# Nanobody changes against a DUF488 domain-containing protein

The surface covered by this nanobody was a patch of helices and neighbouring loops on a DUF488 domain-containing protein. It was rich in arginines and acidic residues, with a few hydrophobic side chains among them.

Target sequence: MEVELQLYTNRYQRFSPDQGAPVRTTVGKPRFPLPYDLAGFARLLAPTYGMLRMQEGPYRHIYLERLEAAGVDLISEQFAEIADAAGSDRLVLLCFCDLNVPPPENWCHRRMFAAWWEDQTGHEVRELDRRRETPAATLF

Starting nanobody: QVQLVESGGGLVQPGGRLRLSCAASGFKYIISESQWYRQSPGTERELVAAIYSSGSETDYGDSVKGRFTISRDNAKTTVYLEMNSLKPEDTATYYCSAFTYKGWYWGRGTQVTVSS

Structure prediction before any mutation:
Amino acid sequence: MEVELQLYTNRYQRFSPDQGAPVRTTVGKPRFPLPYDLAGFARLLAPTYGMLRMQEGPYRHIYLERLEAAGVDLISEQFAEIADAAGSDRLVLLCFCDLNVPPPENWCHRRMFAAWWEDQTGHEVRELDRRRETPAATLF
Amino acid sequence: QVQLVESGGGLVQPGGRLRLSCAASGFKYIISESQWYRQSPGTERELVAAIYSSGSETDYGDSVKGRFTISRDNAKTTVYLEMNSLKPEDTATYYCSAFTYKGWYWGRGTQVTVSS
């Protein structure tokens, strides 16, 4: 029996436990303490150390090659293991980058993965660190 | 062969309204996000609005919330920006963008001028 897995992306800095199980996708762990425990490490989604200073174009090229080499099936197995261990069907894939900055700095491997996953599987991977409407809408 | 074509820009008085359109053609990959950006001379491009592939999630820059609305047609080939209560500060070149796993695609932009 297979449970429908929901995937999201966010920053370590903006994650809250009500969103789902927090999953590391970065080469290193955060250098600051987290007010939550990571549920796992999606190692197949992590860039390599040698990529960390690349421009977006070369970075995207190498990153996509890595994802295609792993393939959807192996990556799905990695997610299923993390989800089972966490007891959650919602995984939040985390990295550091603030995507609410102007181009050309508004990119990160987590969104490259998200777009690739949707193109391959048809499943949307929503970014949770977006600007939110002010709470004034809740007064109506 | 991939194209994003903006239209609907022009000159309008303060308090006026415009509707921008962005027609997408030639895409072989899912467009995960469609966005409107704007830029005035001497400034950085700023996010105006975004809509995601499902169509149910939208996002807006702080300066346009409540005045601008992003939407998409049922065929998912055209993205719109409804601009109401326009101010001189909204004067800019407006750019449509599309995000796929192969990268970002940009239109050439359309000029919006808000002047009395």

Nothing here was made or assayed, so all structures and binding effects are computational predictions. Residues are numbered sequentially along each chain, without an antibody numbering scheme. Each step changed the best design so far, called the reference. The starting nanobody was the first reference, and it had no reliably modelled binding position.

## Step 1: F99Q

F99Q replaced an aromatic ring in the binder's CDR3 with a polar amide. The ring had no contacts that could be assigned. Predicted binding was essentially unchanged. The variant could not be placed reliably either, so the result said little about what this position needed.

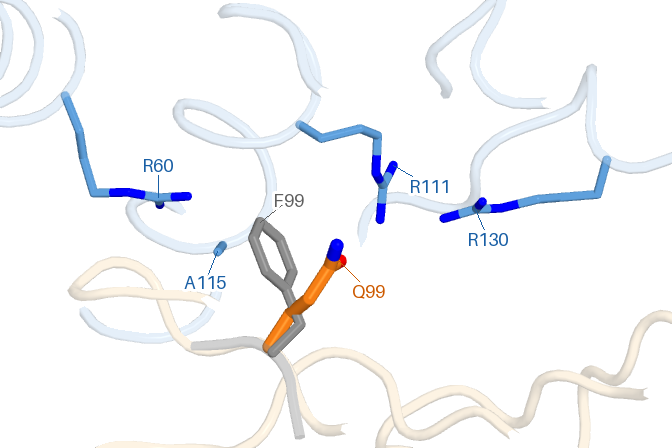
F99Q near target R60, R111, A115 and R130, with the old side chain in gray, the new one in orange and target residues in blue. Throughout, dashed lines are the polar contacts of just the one model drawn; a bond that most other predictions lack is treated as absent in the text.

## Step 2: S53A

S53A removed a hydroxyl from CDR2, where the serine's partners were unknown. Predicted affinity decreased. A lost hydrogen bond was conceivable, but there was no dependable complex in which to check.

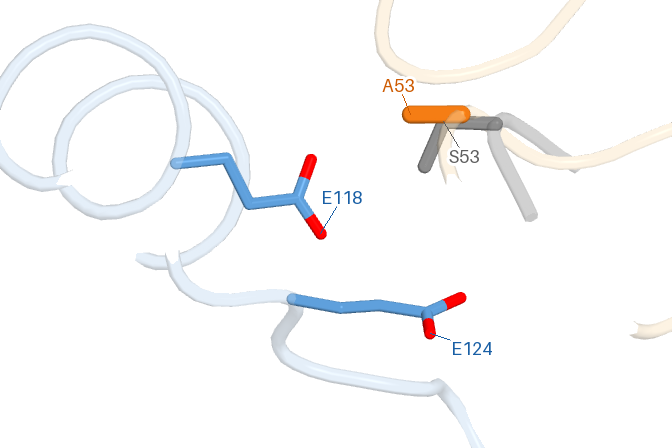
S53A shown with target E118 and E124.

## Step 3: Y101L

Y101L exchanged a CDR3 tyrosine, also without established contacts, for a smaller aliphatic residue. The change was predicted to be harmless, though it brought no benefit. How the nanobody sat on the target remained uncertain.

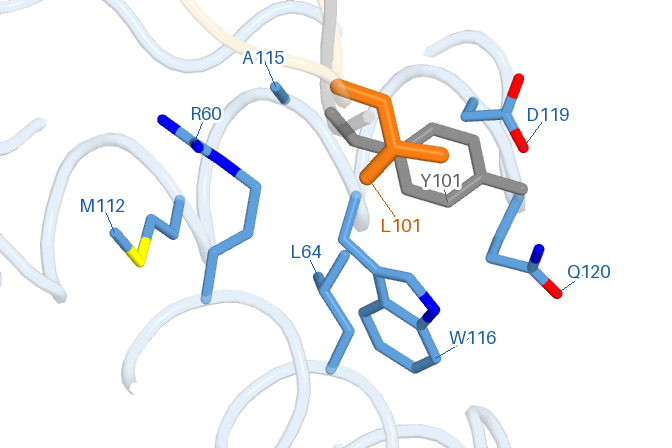
Y101L with target residues including L64, A115, W116 and D119.

## Step 4: F99S

F99S cut the CDR3 phenylalanine, still of unknown role, down to a small polar residue. Predicted binding stayed about the same. As with glutamine, no trustworthy binding position emerged.

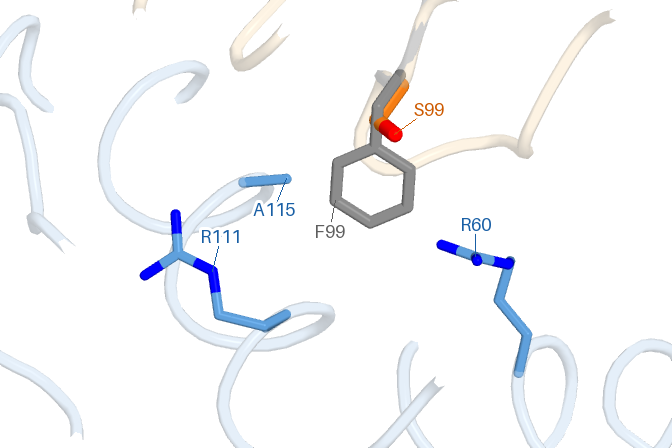
F99S alongside target R60, R111 and A115.

## Step 5: Y101R

Y101R put a long, positively charged side chain in place of the CDR3 tyrosine, whose partners were still undefined. This was a predicted loss. Since leucine had been tolerated, the charge may have been responsible, but no contacts were available to support that inference.

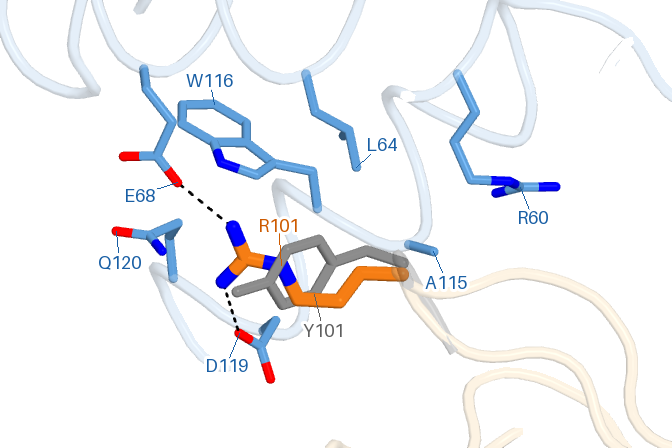
Y101R with target residues including R60, L64, E68 and D119.

## Step 6: E57W

E57W replaced a CDR2 glutamate, which had no assignable contacts, with a large indole. Predicted affinity increased greatly, and this design became the reference.

The nanobody now had a credible place on the target, with W57 lying against target E133 and hydrogen bonding to it. Removing a negative charge near that glutamate may have relieved repulsion, while the indole supplied a broad surface and a hydrogen bond donor.

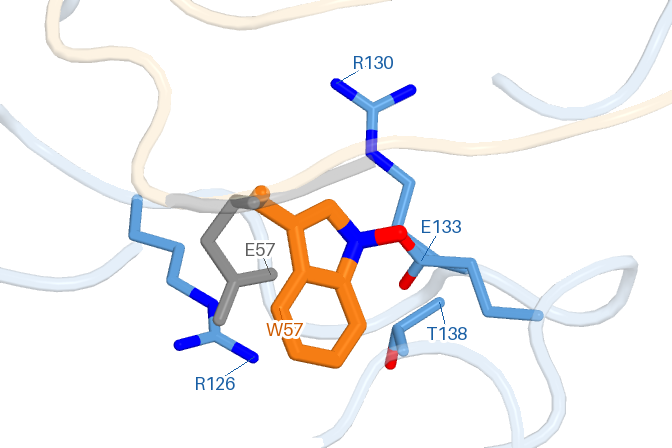
E57W shown with target R126, R130, E133 and T138.

## Step 7: E33Y

E33Y changed a CDR1 glutamate that formed salt bridges with target R111 and R130. The result was a large predicted loss, and the complex could no longer be modelled with confidence. A neutral, bulky tyrosine could not balance two arginines as a carboxylate could, which suggested that these salt bridges anchored the interface.

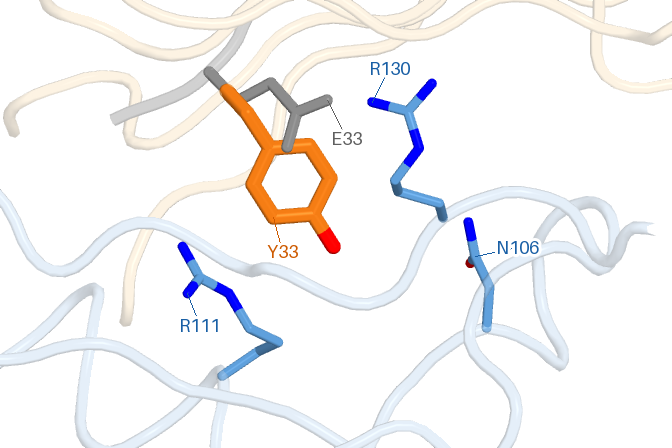
E33Y near target N106, R111 and R130.

## Step 8: Y52A

Y52A removed a CDR2 side chain that rested on target E124 and R126 and hydrogen bonded to the backbone of E127. Predicted binding was reduced. Alanine only grazed E124, so the lost packing and hydrogen bond were the likely cost.

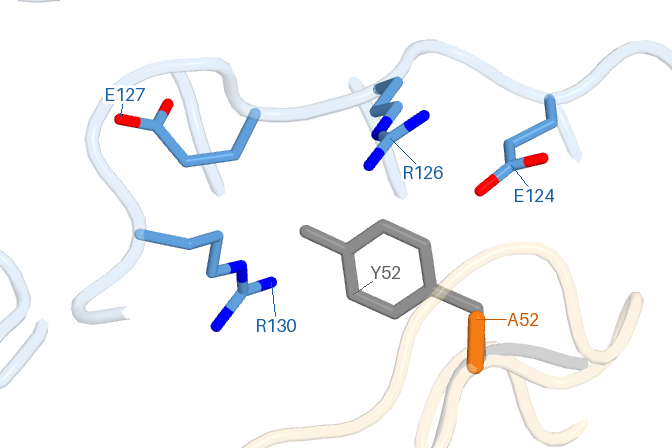
Y52A with target E124, R126, E127 and R130.

## Step 9: S54T

S54T added a methyl group to a CDR2 serine that hydrogen bonded to target E124. Predicted affinity was much lower.

Threonine kept that bond and also packed against E124, but the binder's Y52 lost its contact with R126 and its bond to the E127 backbone. Branching close to the backbone may have disturbed the loop, although the contacts did not clearly explain so large an effect.

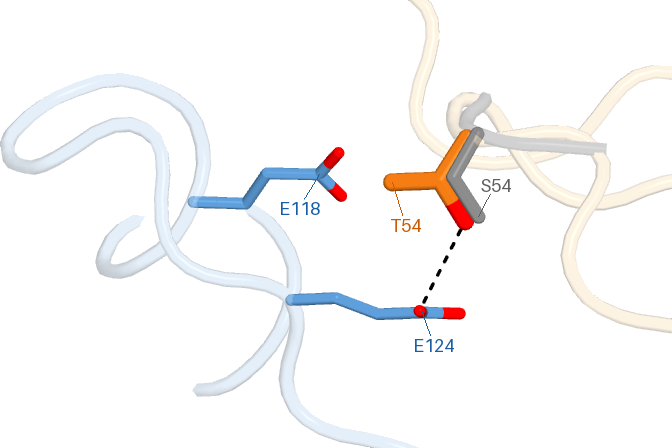
S54T beside target E118 and E124.

## Step 10: Y101K

Y101K replaced the CDR3 tyrosine, which in the current reference lay against target L64, A115, W116 and D119. The change was predicted to be harmful.

Lysine formed salt bridges with E68 and D119 and still touched A115 and W116, but no longer L64. Elsewhere, binder Y29 gained contact with D119, while binder W104 lost contact with R111. Together with the earlier arginine and leucine results, this suggested that hydrophobic coverage mattered more here than pairing with nearby acids.

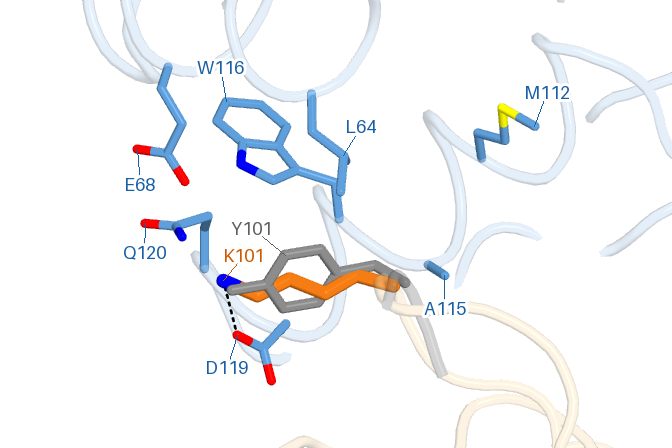
Y101K with target residues including L64, E68, W116 and D119.

## Step 11: Y52F

Y52F removed only the hydroxyl of the tyrosine that contacted target E124, R126 and the E127 backbone. Predicted affinity decreased sharply, and the binding position became uncertain. The hydroxyl therefore seemed important, perhaps because a ring without it sat poorly among such polar neighbours.

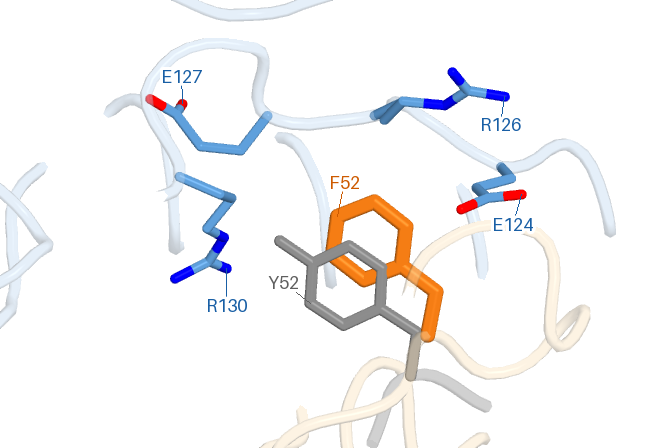
Y52F shown with target E124, R126, E127 and R130.

## Step 12: W57K

W57K put lysine in place of the tryptophan that packed against and hydrogen bonded to target E133. A large predicted loss followed, with no reliable complex. Lysine could in principle have paired with E133, so the benefit of E57W probably came from the indole itself, beyond the removal of a negative charge.

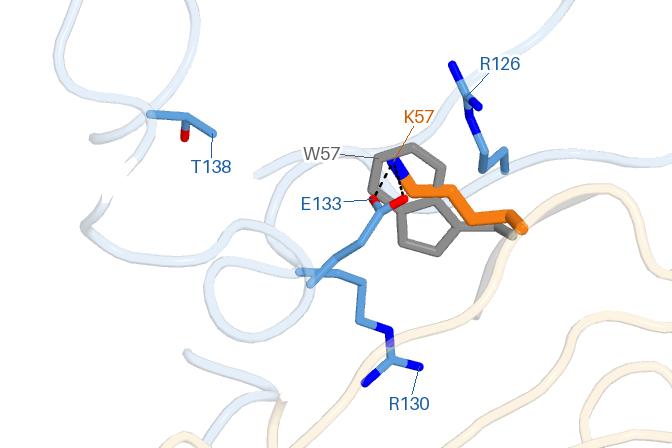
W57K near target R126, R130, E133 and T138.

## Step 13: F99L

F99L replaced the CDR3 ring, now seen against target R111 and A115, with an aliphatic side chain. Predicted binding was about level with the reference, which was kept. Leucine touched R111 but not A115, and binder Y29 picked up contact with D119. The plain phenyl ring apparently offered little advantage.

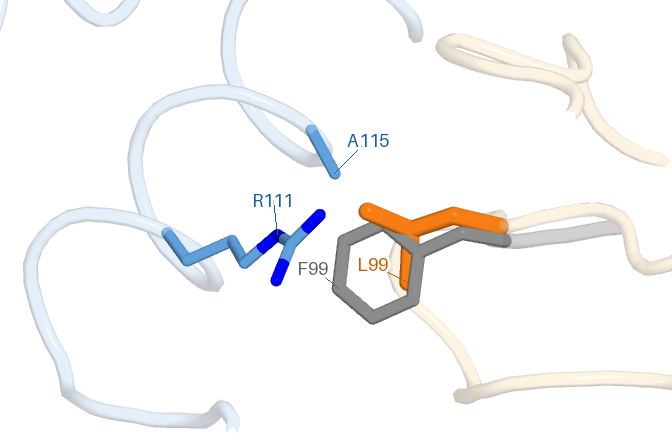
F99L beside target R111 and A115.

## Step 14: Y52L

Y52L removed both the ring and the hydroxyl that engaged target E124, R126 and the E127 backbone. Predicted binding was greatly reduced, and the nanobody could not be placed reliably.

All three replacements lacked the hydroxyl, consistent with a need for hydrogen bonding here. Alanine may have cost least because it brought less nonpolar bulk into a polar site, but the contacts did not settle this.

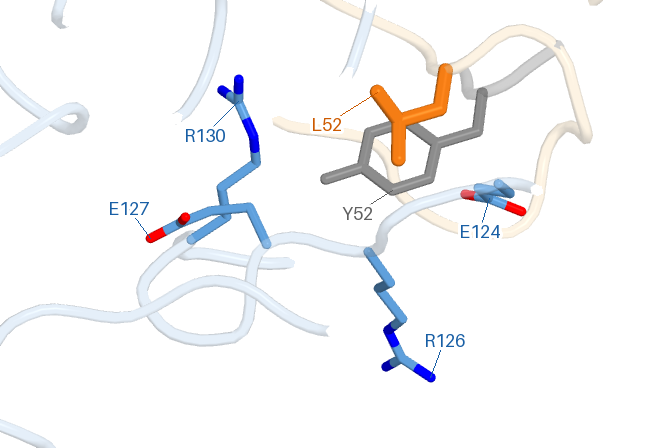
Y52L with target E124, R126, E127 and R130.

## Step 15: S54Q

S54Q replaced the serine bonded to target E124 with a longer amide side chain. This gave a predicted gain, and the design, carrying S54Q/E57W, became the reference.

Glutamine lay against E124 and hydrogen bonded to target E118 and the backbone of G122. Its reach, without threonine's branch near the backbone, probably made this possible. Binder Y52 lost its contacts with E124, R126 and E127, so those particular contacts were dispensable, and their loss alone was unlikely to explain the S54T result.

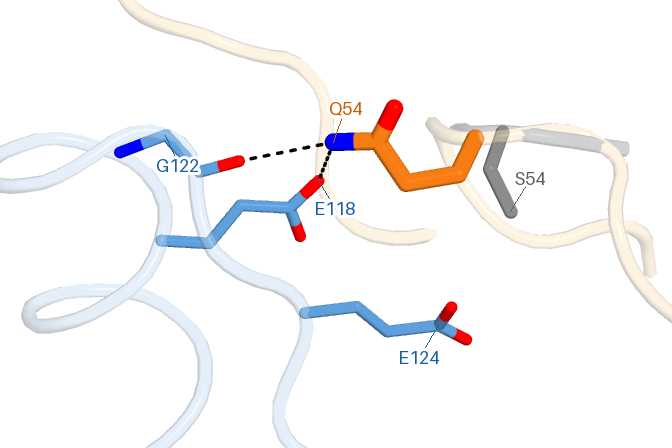
S54Q shown with target E118, G122 and E124.

## Step 16: F99Y

F99Y added a hydroxyl to the CDR3 ring that lay against target R111 and A115. Predicted affinity was higher, and the change was kept.

Tyrosine retained both contacts, packed against target R60 and hydrogen bonded to it. The backbone of binder Y101 also gained a bond to R60. A polar tip on a long, rigid side chain likely reached a partner that the other residues tried here had not engaged.

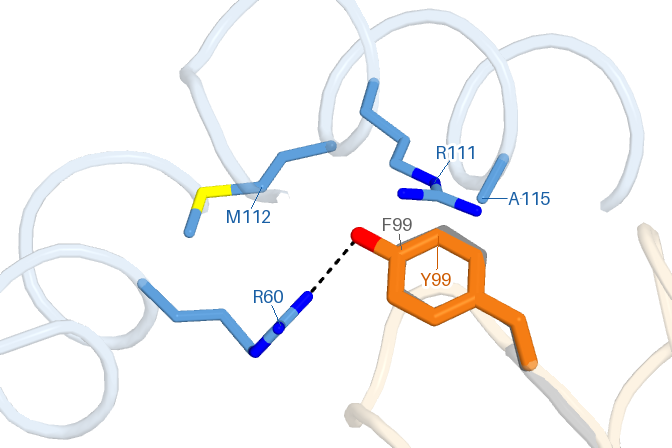
F99Y with target R60, R111, M112 and A115.

## The resulting design

The best design carried S54Q/E57W/F99Y. Its predicted binding was greatly improved over the start, and its interface was modelled with confidence.

Final nanobody: QVQLVESGGGLVQPGGRLRLSCAASGFKYIISESQWYRQSPGTERELVAAIYSQGSWTDYGDSVKGRFTISRDNAKTTVYLEMNSLKPEDTATYYCSAYTYKGWYWGRGTQVTVSS

Some CDR2 contacts differed from those in earlier models. Binder Y52 now packed against and hydrogen bonded to target R130, and W57 rested on R126. Binder S53 and S56 bonded to E118 and E124 respectively, while Q54 had no assigned contact. The exact pairings in this loop were therefore less certain than its side-chain preferences.

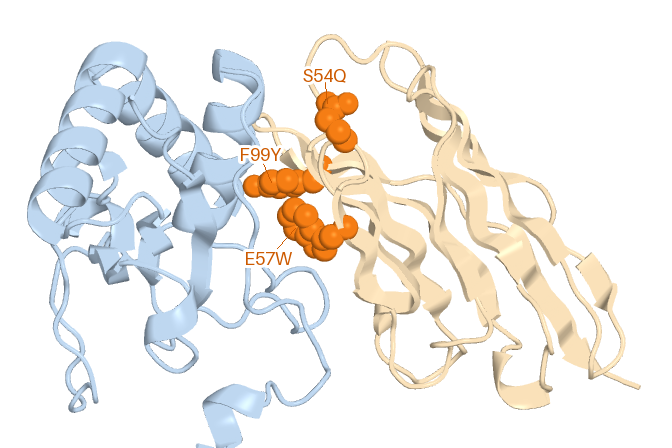
The whole final complex, with the target in pale blue, the binder in pale orange and the side chains that differ from the start as orange spheres.

## What this target wants from a binder

The predictions favored an acid at binder position 33, pairing with target R111 and R130. In CDR2 they favored tyrosine at 52, a serine hydroxyl at 53, the longer amide of glutamine at 54 and tryptophan at 57. In CDR3 they favored tyrosine at 99 to reach target R60, and an uncharged, largely hydrophobic residue at 101 to cover L64, A115 and W116.

Other binder positions supported the modelled interface but were never varied. Y29, I30 and S32 met the target helix carrying A115, E118 and D119. D59 paired with target R132, W104 lay against R111, and framework Y37 and W106 covered P103.

The predictions argued against tyrosine at 33, nonpolar replacements at 52, alanine at 53, threonine at 54, either charged residue tried at 57, and positive charge at 101. Despite the highly charged surface, the predicted gains all came from neutral side chains able to combine packing with hydrogen bonding.